Student: Which surface of the target, a thioredoxin domain-containing protein from Chitinophaga, does this 66-residue minibinder cover?

Target: MRRWMFLLMCLPSLLKAQTNTNTNTNTPPYKQYSIISPAPLTLYDGHTFSKNDLPRNKPVIVFLFSVECDHCAHMTEEIIKNIGQFKNATLLMVTPFKLDRMKAWYDEYHIGNYPNIIMAAEPTRQIVYYYDLKNFPGVYIYDKKHKLVADYEGTVKLETLLKHL

Starting binder: DEELFDAAVQLIVLLRMAGPRFMALAQAFANGENPDEKEVRELLKDEPKLMKAYEKYLKAKRRAEQ

The two are predicted to dock like this:
């Protein structure tokens, strides 16, 4: 009664006010708010990019990748090989690694050749927190109104991505 | 309205990431409350990234109120 239950008796009143809001904090932010991450992103040239700079009225595939992840490399290669099937979507590829590491990946895969791919760095890891990402890659699919319609962790077949487009 | 919502979400996320001393403020914004600007600025005075996010939120809020 002294140590544990006395704290519980005081906490229920404070927790009651916080409980109305804590049920929202148990859900990952990307599911709670259903929007594309509002985190500011850094492009190859160092300019800041945000979700508000995305083309309107087009689906968005958010692809969270690690520059050290073999599954991420395989998915990047598969997307590039089939890039013509993504012409009606924006591929937003984001890594929580520093900009120089992102640039090496960008150059290796010739990302500049693909106008529907936007690649960015977010080294503060705000985007990793927003998506509650446990294992790379993370894939988050948004409709043309930019509302969340599907999420995946790990390798995803191209057919699965394309059916949301 | 979309600008205000996005700025609020960004601010809430950053406050939660920054630690326990900001959780009550994060919750106030999540509840749609309007915390006192002077009190918020005092709390964030040594947190330049949080202050920048708060100022972006305030700008979006003023635009939404026009």

Tutor: Its first helix lies across the target's Tyr33, Ile35, Pro38, Gln126 and Tyr129, with the target's Lys51 and Arg56 at one end. Every structure and effect here is computed, and none is confirmed by experiment.

Student: Binder Phe5 rests against target Tyr33 and Ile35, and binder Met17 against target Gln126 and Tyr129. Should the F5S, M17Y mutant bind worse than the starting design?

Tutor: Yes, it is predicted to bind worse. The binder shifts, and its Tyr17 lies against target Tyr129 and hydrogen-bonds to that residue's backbone, while Ser5 has no lasting contact. Losing nonpolar contact at position 5 may be the cost, but the substitutions are not separated.

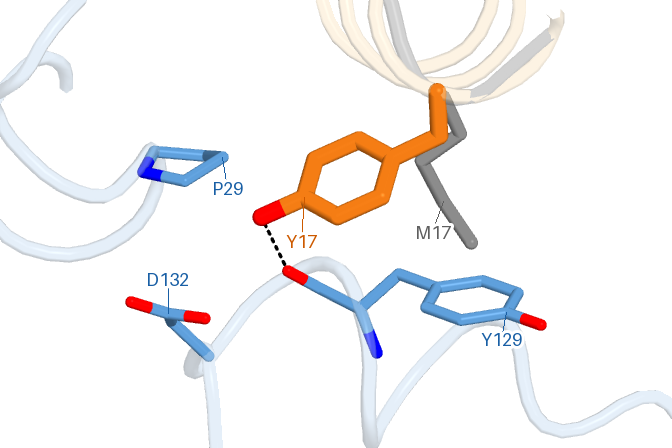
M17Y near target Pro29, Tyr129 and Asp132, with the old side chain gray, the new one orange and target residues blue. In every panel, a dashed line is a polar contact in that particular model; the description keeps to bonds found in a majority of the models.

Student: Binder Glu2 forms salt bridges with target Lys51 and Arg56. Does E2F improve or spoil binding?

Tutor: It is predicted to spoil it badly, leaving no reliable placement for the binder. A neutral ring cannot replace a carboxylate beside those positive charges, which probably explains the loss.

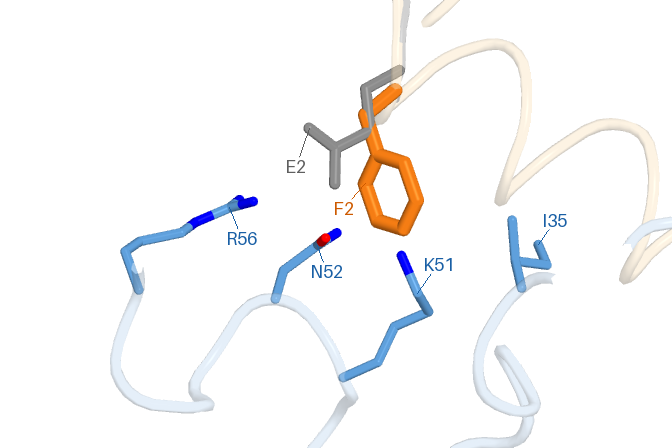
E2F overlaid on the earlier pose, near target Ile35, Lys51, Asn52 and Arg56.

Student: Binder Arg16 leans on target Tyr129. Is R16E worth pursuing?

Tutor: No, predicted binding is much worse, and the binder's position becomes uncertain. A long, positive side chain may suit the aromatic ring better than a shorter, negative one.

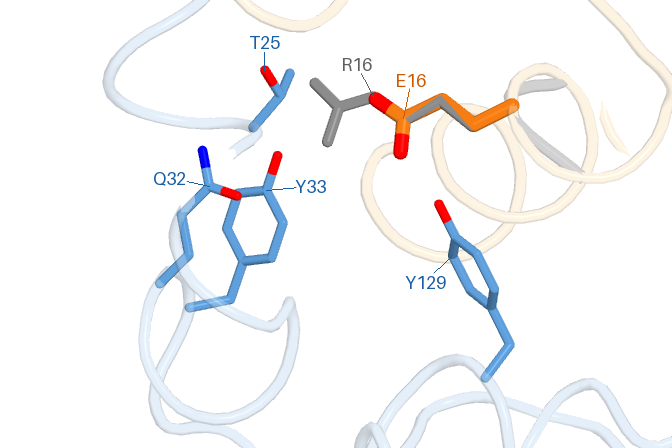
R16E overlaid on the earlier pose, near target Thr25, Gln32, Tyr33 and Tyr129.

Student: Binder Phe5 meets target Tyr33 and Ile35, and binder Gln10 meets target Pro38. Should F5L with Q10H bind worse?

Tutor: No, it should bind much better in the model, and both substitutions carry forward. Leu5 keeps the contact with target Ile35. His10 lies against target Pro38 and Pro40 and hydrogen-bonds to Gln126, and the shifted pose brings binder Val9 to target Tyr130. Histidine plausibly suits this spot by offering a flat ring to the prolines along with a polar nitrogen, though Leu5 may share the credit.

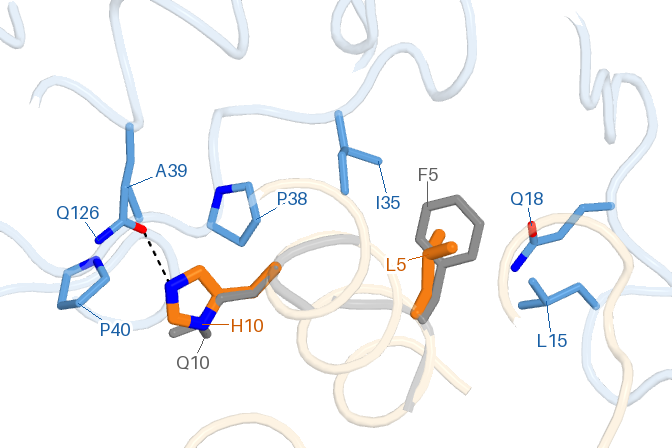
Q10H and F5L, with target Ile35, Pro38, Pro40 and Gln126 among the residues drawn.

Student: Binder Asp6 sits against target Lys51 and forms a salt bridge with it. Does D6S help or hurt?

Tutor: It is expected to hurt greatly, and no dependable pose emerges. Serine is polar but uncharged, so the charge pairing seems to matter.

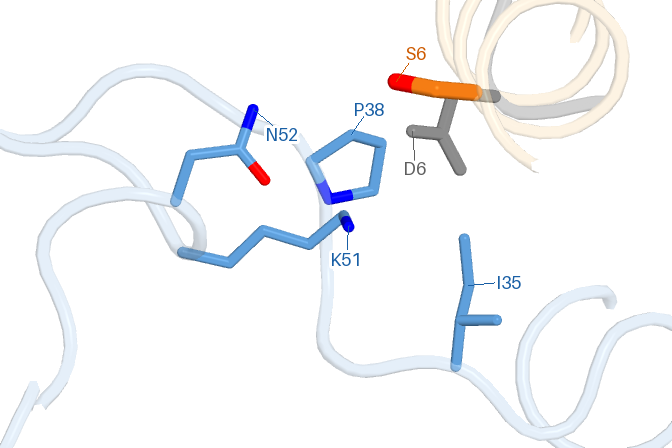
D6S near target Ile35, Pro38, Lys51 and Asn52.

Student: Ala30, in the binder's second helix, only grazes target Tyr33. Is A30F worth pursuing?

Tutor: No, it is predicted to bind much worse. Phe30 reaches target Asn24 and Tyr33, and binder Gln27 gains a hydrogen bond to target Asn24. These added contacts do not explain the loss, though the bulky ring may push the binder into a poorer position.

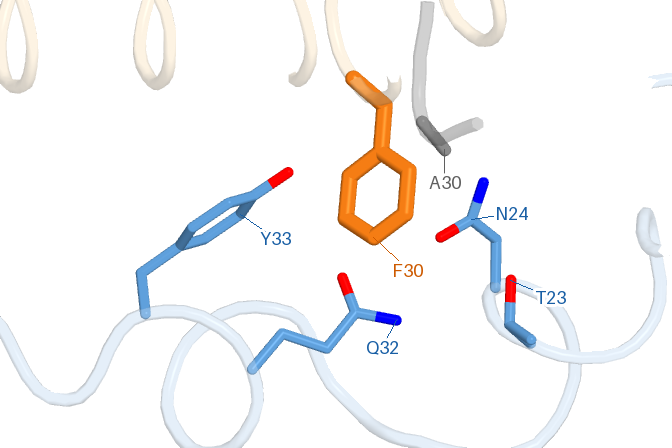
A30F near target Thr23, Asn24, Gln32 and Tyr33.

Student: Binder Val13 touches target Tyr129. Should V13I bind worse than the best design so far?

Tutor: No, predicted binding improves, so Ile13 stays. It reaches target Pro29 and Tyr130 as well as Tyr129, although binder Glu2 loses its salt bridge to target Lys51 as the pose adjusts. The extra carbon probably fills this nonpolar patch more fully.

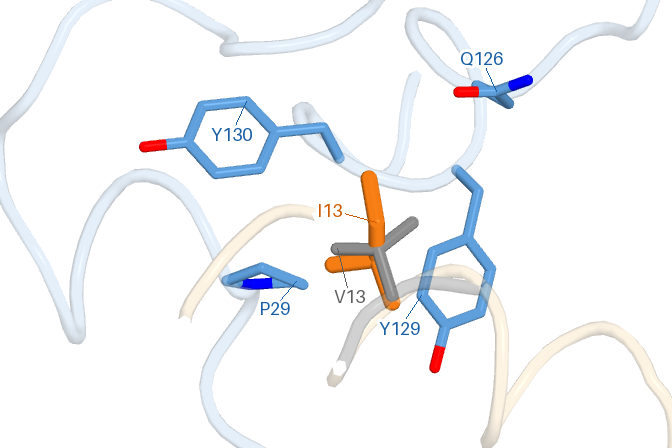
V13I near target Pro29, Gln126, Tyr129 and Tyr130.

Student: Binder Arg16 contacts target Tyr129, binder Ala30 brushes target Tyr33, and binder Lys49 and Arg63 have no regular partner. Do R16K, A30E, K49V and R63K together improve or spoil binding?

Tutor: They are predicted to improve it, and all four are kept. The pose moves, and Glu30 hydrogen-bonds to target Gln32 and Tyr33. Lys16 only skims target Tyr129, while Val49 and Lys63 make no lasting contact. The new hydrogen bonds are a plausible cause, but no mutant isolates them.

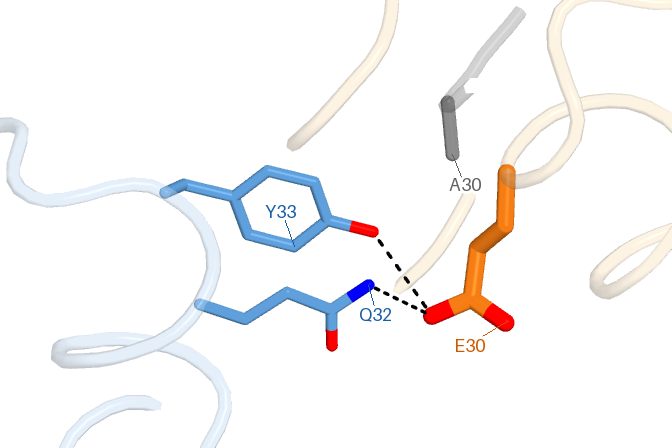
A30E beside target Gln32 and Tyr33.

Student: In the binder, Leu5 touches target Ile35, Val9 covers target Tyr33, Ile35 and Pro38, Ile12 grazes target Tyr33, and Ala28 has no steady partner. Is the L5M, V9H, I12S, A28G mutant worth pursuing?

Tutor: No, computed binding is far worse, with no trustworthy pose. Histidine may be too large and polar for valine's nonpolar seat, and glycine may loosen the second helix, but the blame cannot be assigned.

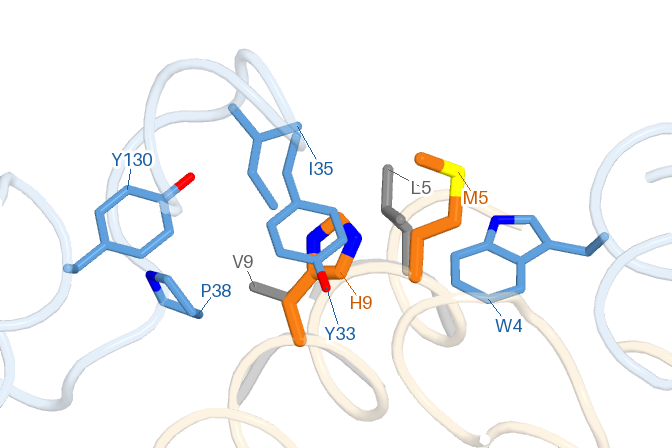
V9H and L5M overlaid on the earlier pose, near target Tyr33, Ile35, Pro38 and Tyr130.

Student: Binder Val9 has that same seat, His10 meets target Pro38, Pro40 and Gln126, and Ile13 now meets target Tyr129 and Tyr130. Binder Ala8 has no regular contact. Should A8M, V9S, H10Y and I13F together bind worse?

Tutor: Yes, much worse by prediction, and the binder cannot be placed with confidence. Serine gives up nonpolar surface, and the larger rings could crowd the interface. Any of these might be responsible.

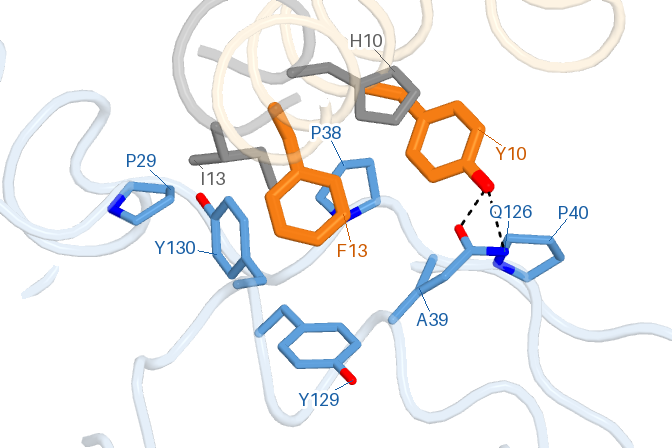
I13F and H10Y near target Pro29, Pro38, Pro40, Gln126, Tyr129 and Tyr130.

Student: With binder Ile13 against target Tyr129 and Tyr130, does I13P improve or spoil binding?

Tutor: It is predicted to spoil it severely, leaving the pose unresolved. Proline lacks the backbone NH that a helix uses for hydrogen bonding, so it probably distorts the main binding helix as well as shrinking the contact.

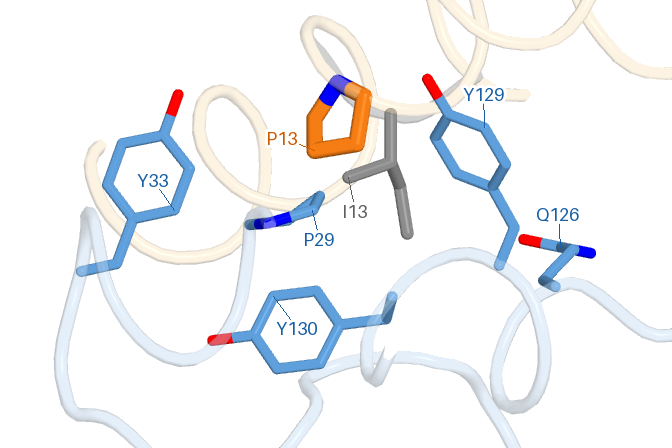
I13P near target Pro29, Tyr33, Gln126, Tyr129 and Tyr130.

Student: Binder Asp6 pairs with target Lys51, Ile13 meets target Tyr129 and Tyr130, and Glu30 bonds to target Gln32 and Tyr33. Binder Ala24 has no steady contact. Is the D6G, I13F, A24G, E30A mutant worth pursuing?

Tutor: No, it is expected to bind far worse, without a credible pose. Removing the Asp6 charge could be enough, judging by D6S. Phe13 appears in both this mutant and an earlier poor one, but never alone, so its own effect is unknown.

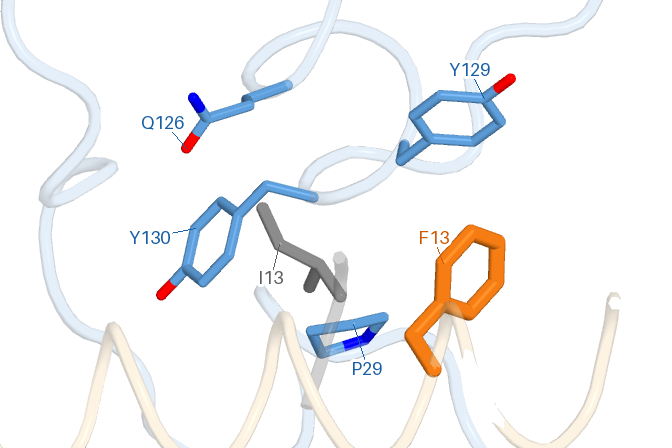
I13F near target Pro29, Gln126, Tyr129 and Tyr130.

Student: Binder Leu14 rests on target Gln126. Should L14A bind worse than the best design so far?

Tutor: Yes, the prediction is worse. Ala14 hardly reaches target Gln126. In the shifted pose, binder Glu2 regains target Lys51 and binder Ile13 regains target Pro29, but these apparently do not make up for leucine's lost bulk.

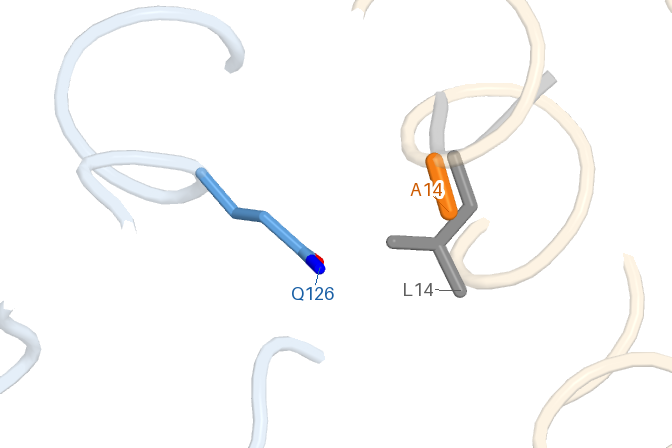
L14A beside target Gln126.

Student: Binder Leu4 has no regular partner, while binder His10 lies on target Pro38 and Pro40 and hydrogen-bonds to Gln126. Do L4F and H10R help or hurt?

Tutor: Together they are predicted to hurt. Arg10 keeps histidine's partners, and Phe4 finds none. As the pose shifts, binder Asp6 also touches target Pro38, and binder Ile13 touches target Pro29. The contacts do not account for the decline.

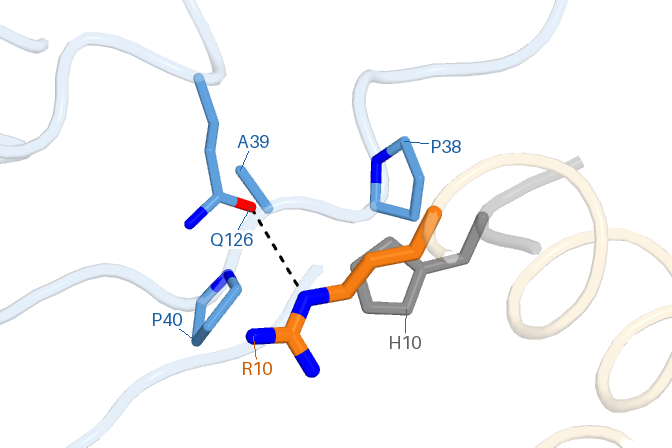
H10R near target Pro38, Ala39, Pro40 and Gln126.

Student: Binder Leu5 meets target Ile35, Val9 meets target Tyr33, Ile35 and Pro38, and Leu14 meets target Gln126. Binder Asn34, in a loop, has no lasting contact. Is the L5E, V9Q, L14F, N34E mutant worth pursuing?

Tutor: No, modelled binding is much worse, and no convincing pose is found. Putting charged and polar groups against the target's nonpolar patch is a likely cause, though the other substitutions may contribute.

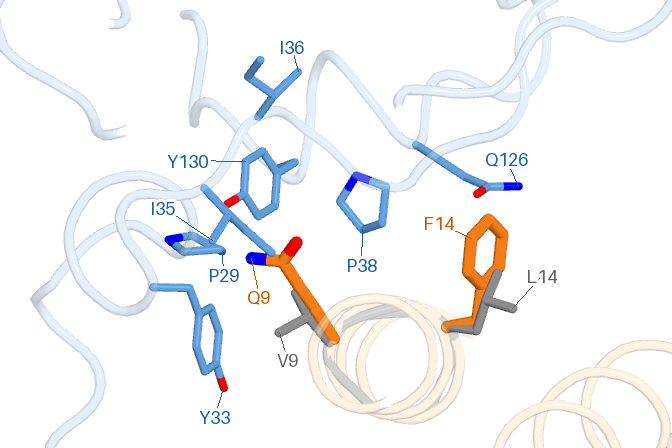
V9Q and L14F overlaid on the earlier pose, near target Tyr33, Ile35, Pro38, Gln126 and Tyr130.

Student: Glu33, in a binder loop, has no steady contact with the target. Should E33S bind worse?

Tutor: No, predicted binding is about the same, so the best design so far stands. The pose moves, but Ser33 also has no steady partner, which probably explains the indifference.

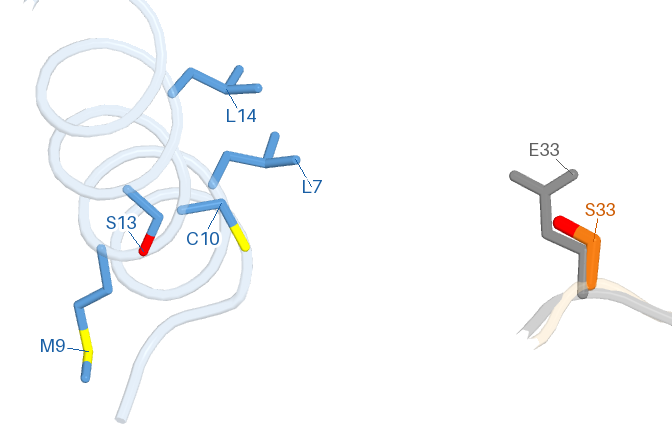
E33S with target Leu7, Met9, Cys10, Ser13 and Leu14.

Student: Which design comes out best overall?

Tutor: The one carrying F5L, Q10H, V13I, R16K, A30E, K49V and R63K. It has a confidently modelled interface and is predicted to bind much better than the starting design.

Final binder: DEELLDAAVHLIILLKMAGPRFMALAQAFENGENPDEKEVRELLKDEPVLMKAYEKYLKAKRKAEQ

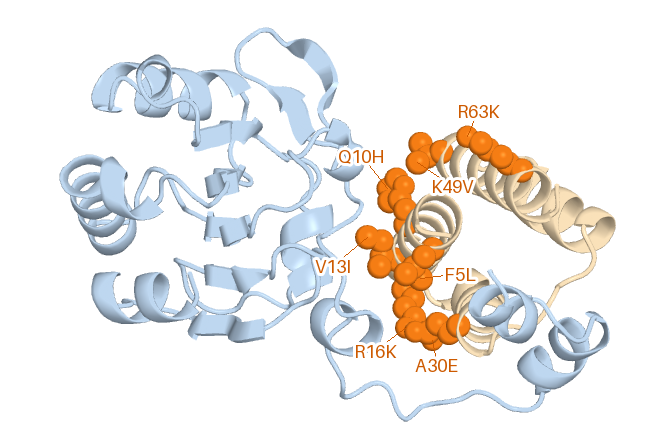
The final complex, with the target pale blue, the binder pale orange and the side chains that differ from the start as orange spheres.

Student: So what does this target want from a binder?

Tutor: The predictions favor an unbroken helix with acidic residues at binder positions 2 and 6, facing target Arg56 and Lys51. Along that helix, they favor nonpolar Leu5 and Val9 over the target's Tyr33, Ile35 and Pro38 patch, Ile13 against target Tyr129 and Tyr130, and leucine's bulk at position 14 beside target Gln126. Binder Met17 also covers target Gln126 and Tyr129. His10, against the target's prolines, and Glu30, bonded to target Gln32 and Tyr33, belong to the favored design, though each arrives with other substitutions.

The predictions argue against removing either acidic charge at 2 or 6, and against proline at 13, alanine at 14, glutamate at 16 or phenylalanine at 30. Polar residues at 5 and 9 also look unfavorable, though that evidence comes only from combined mutants.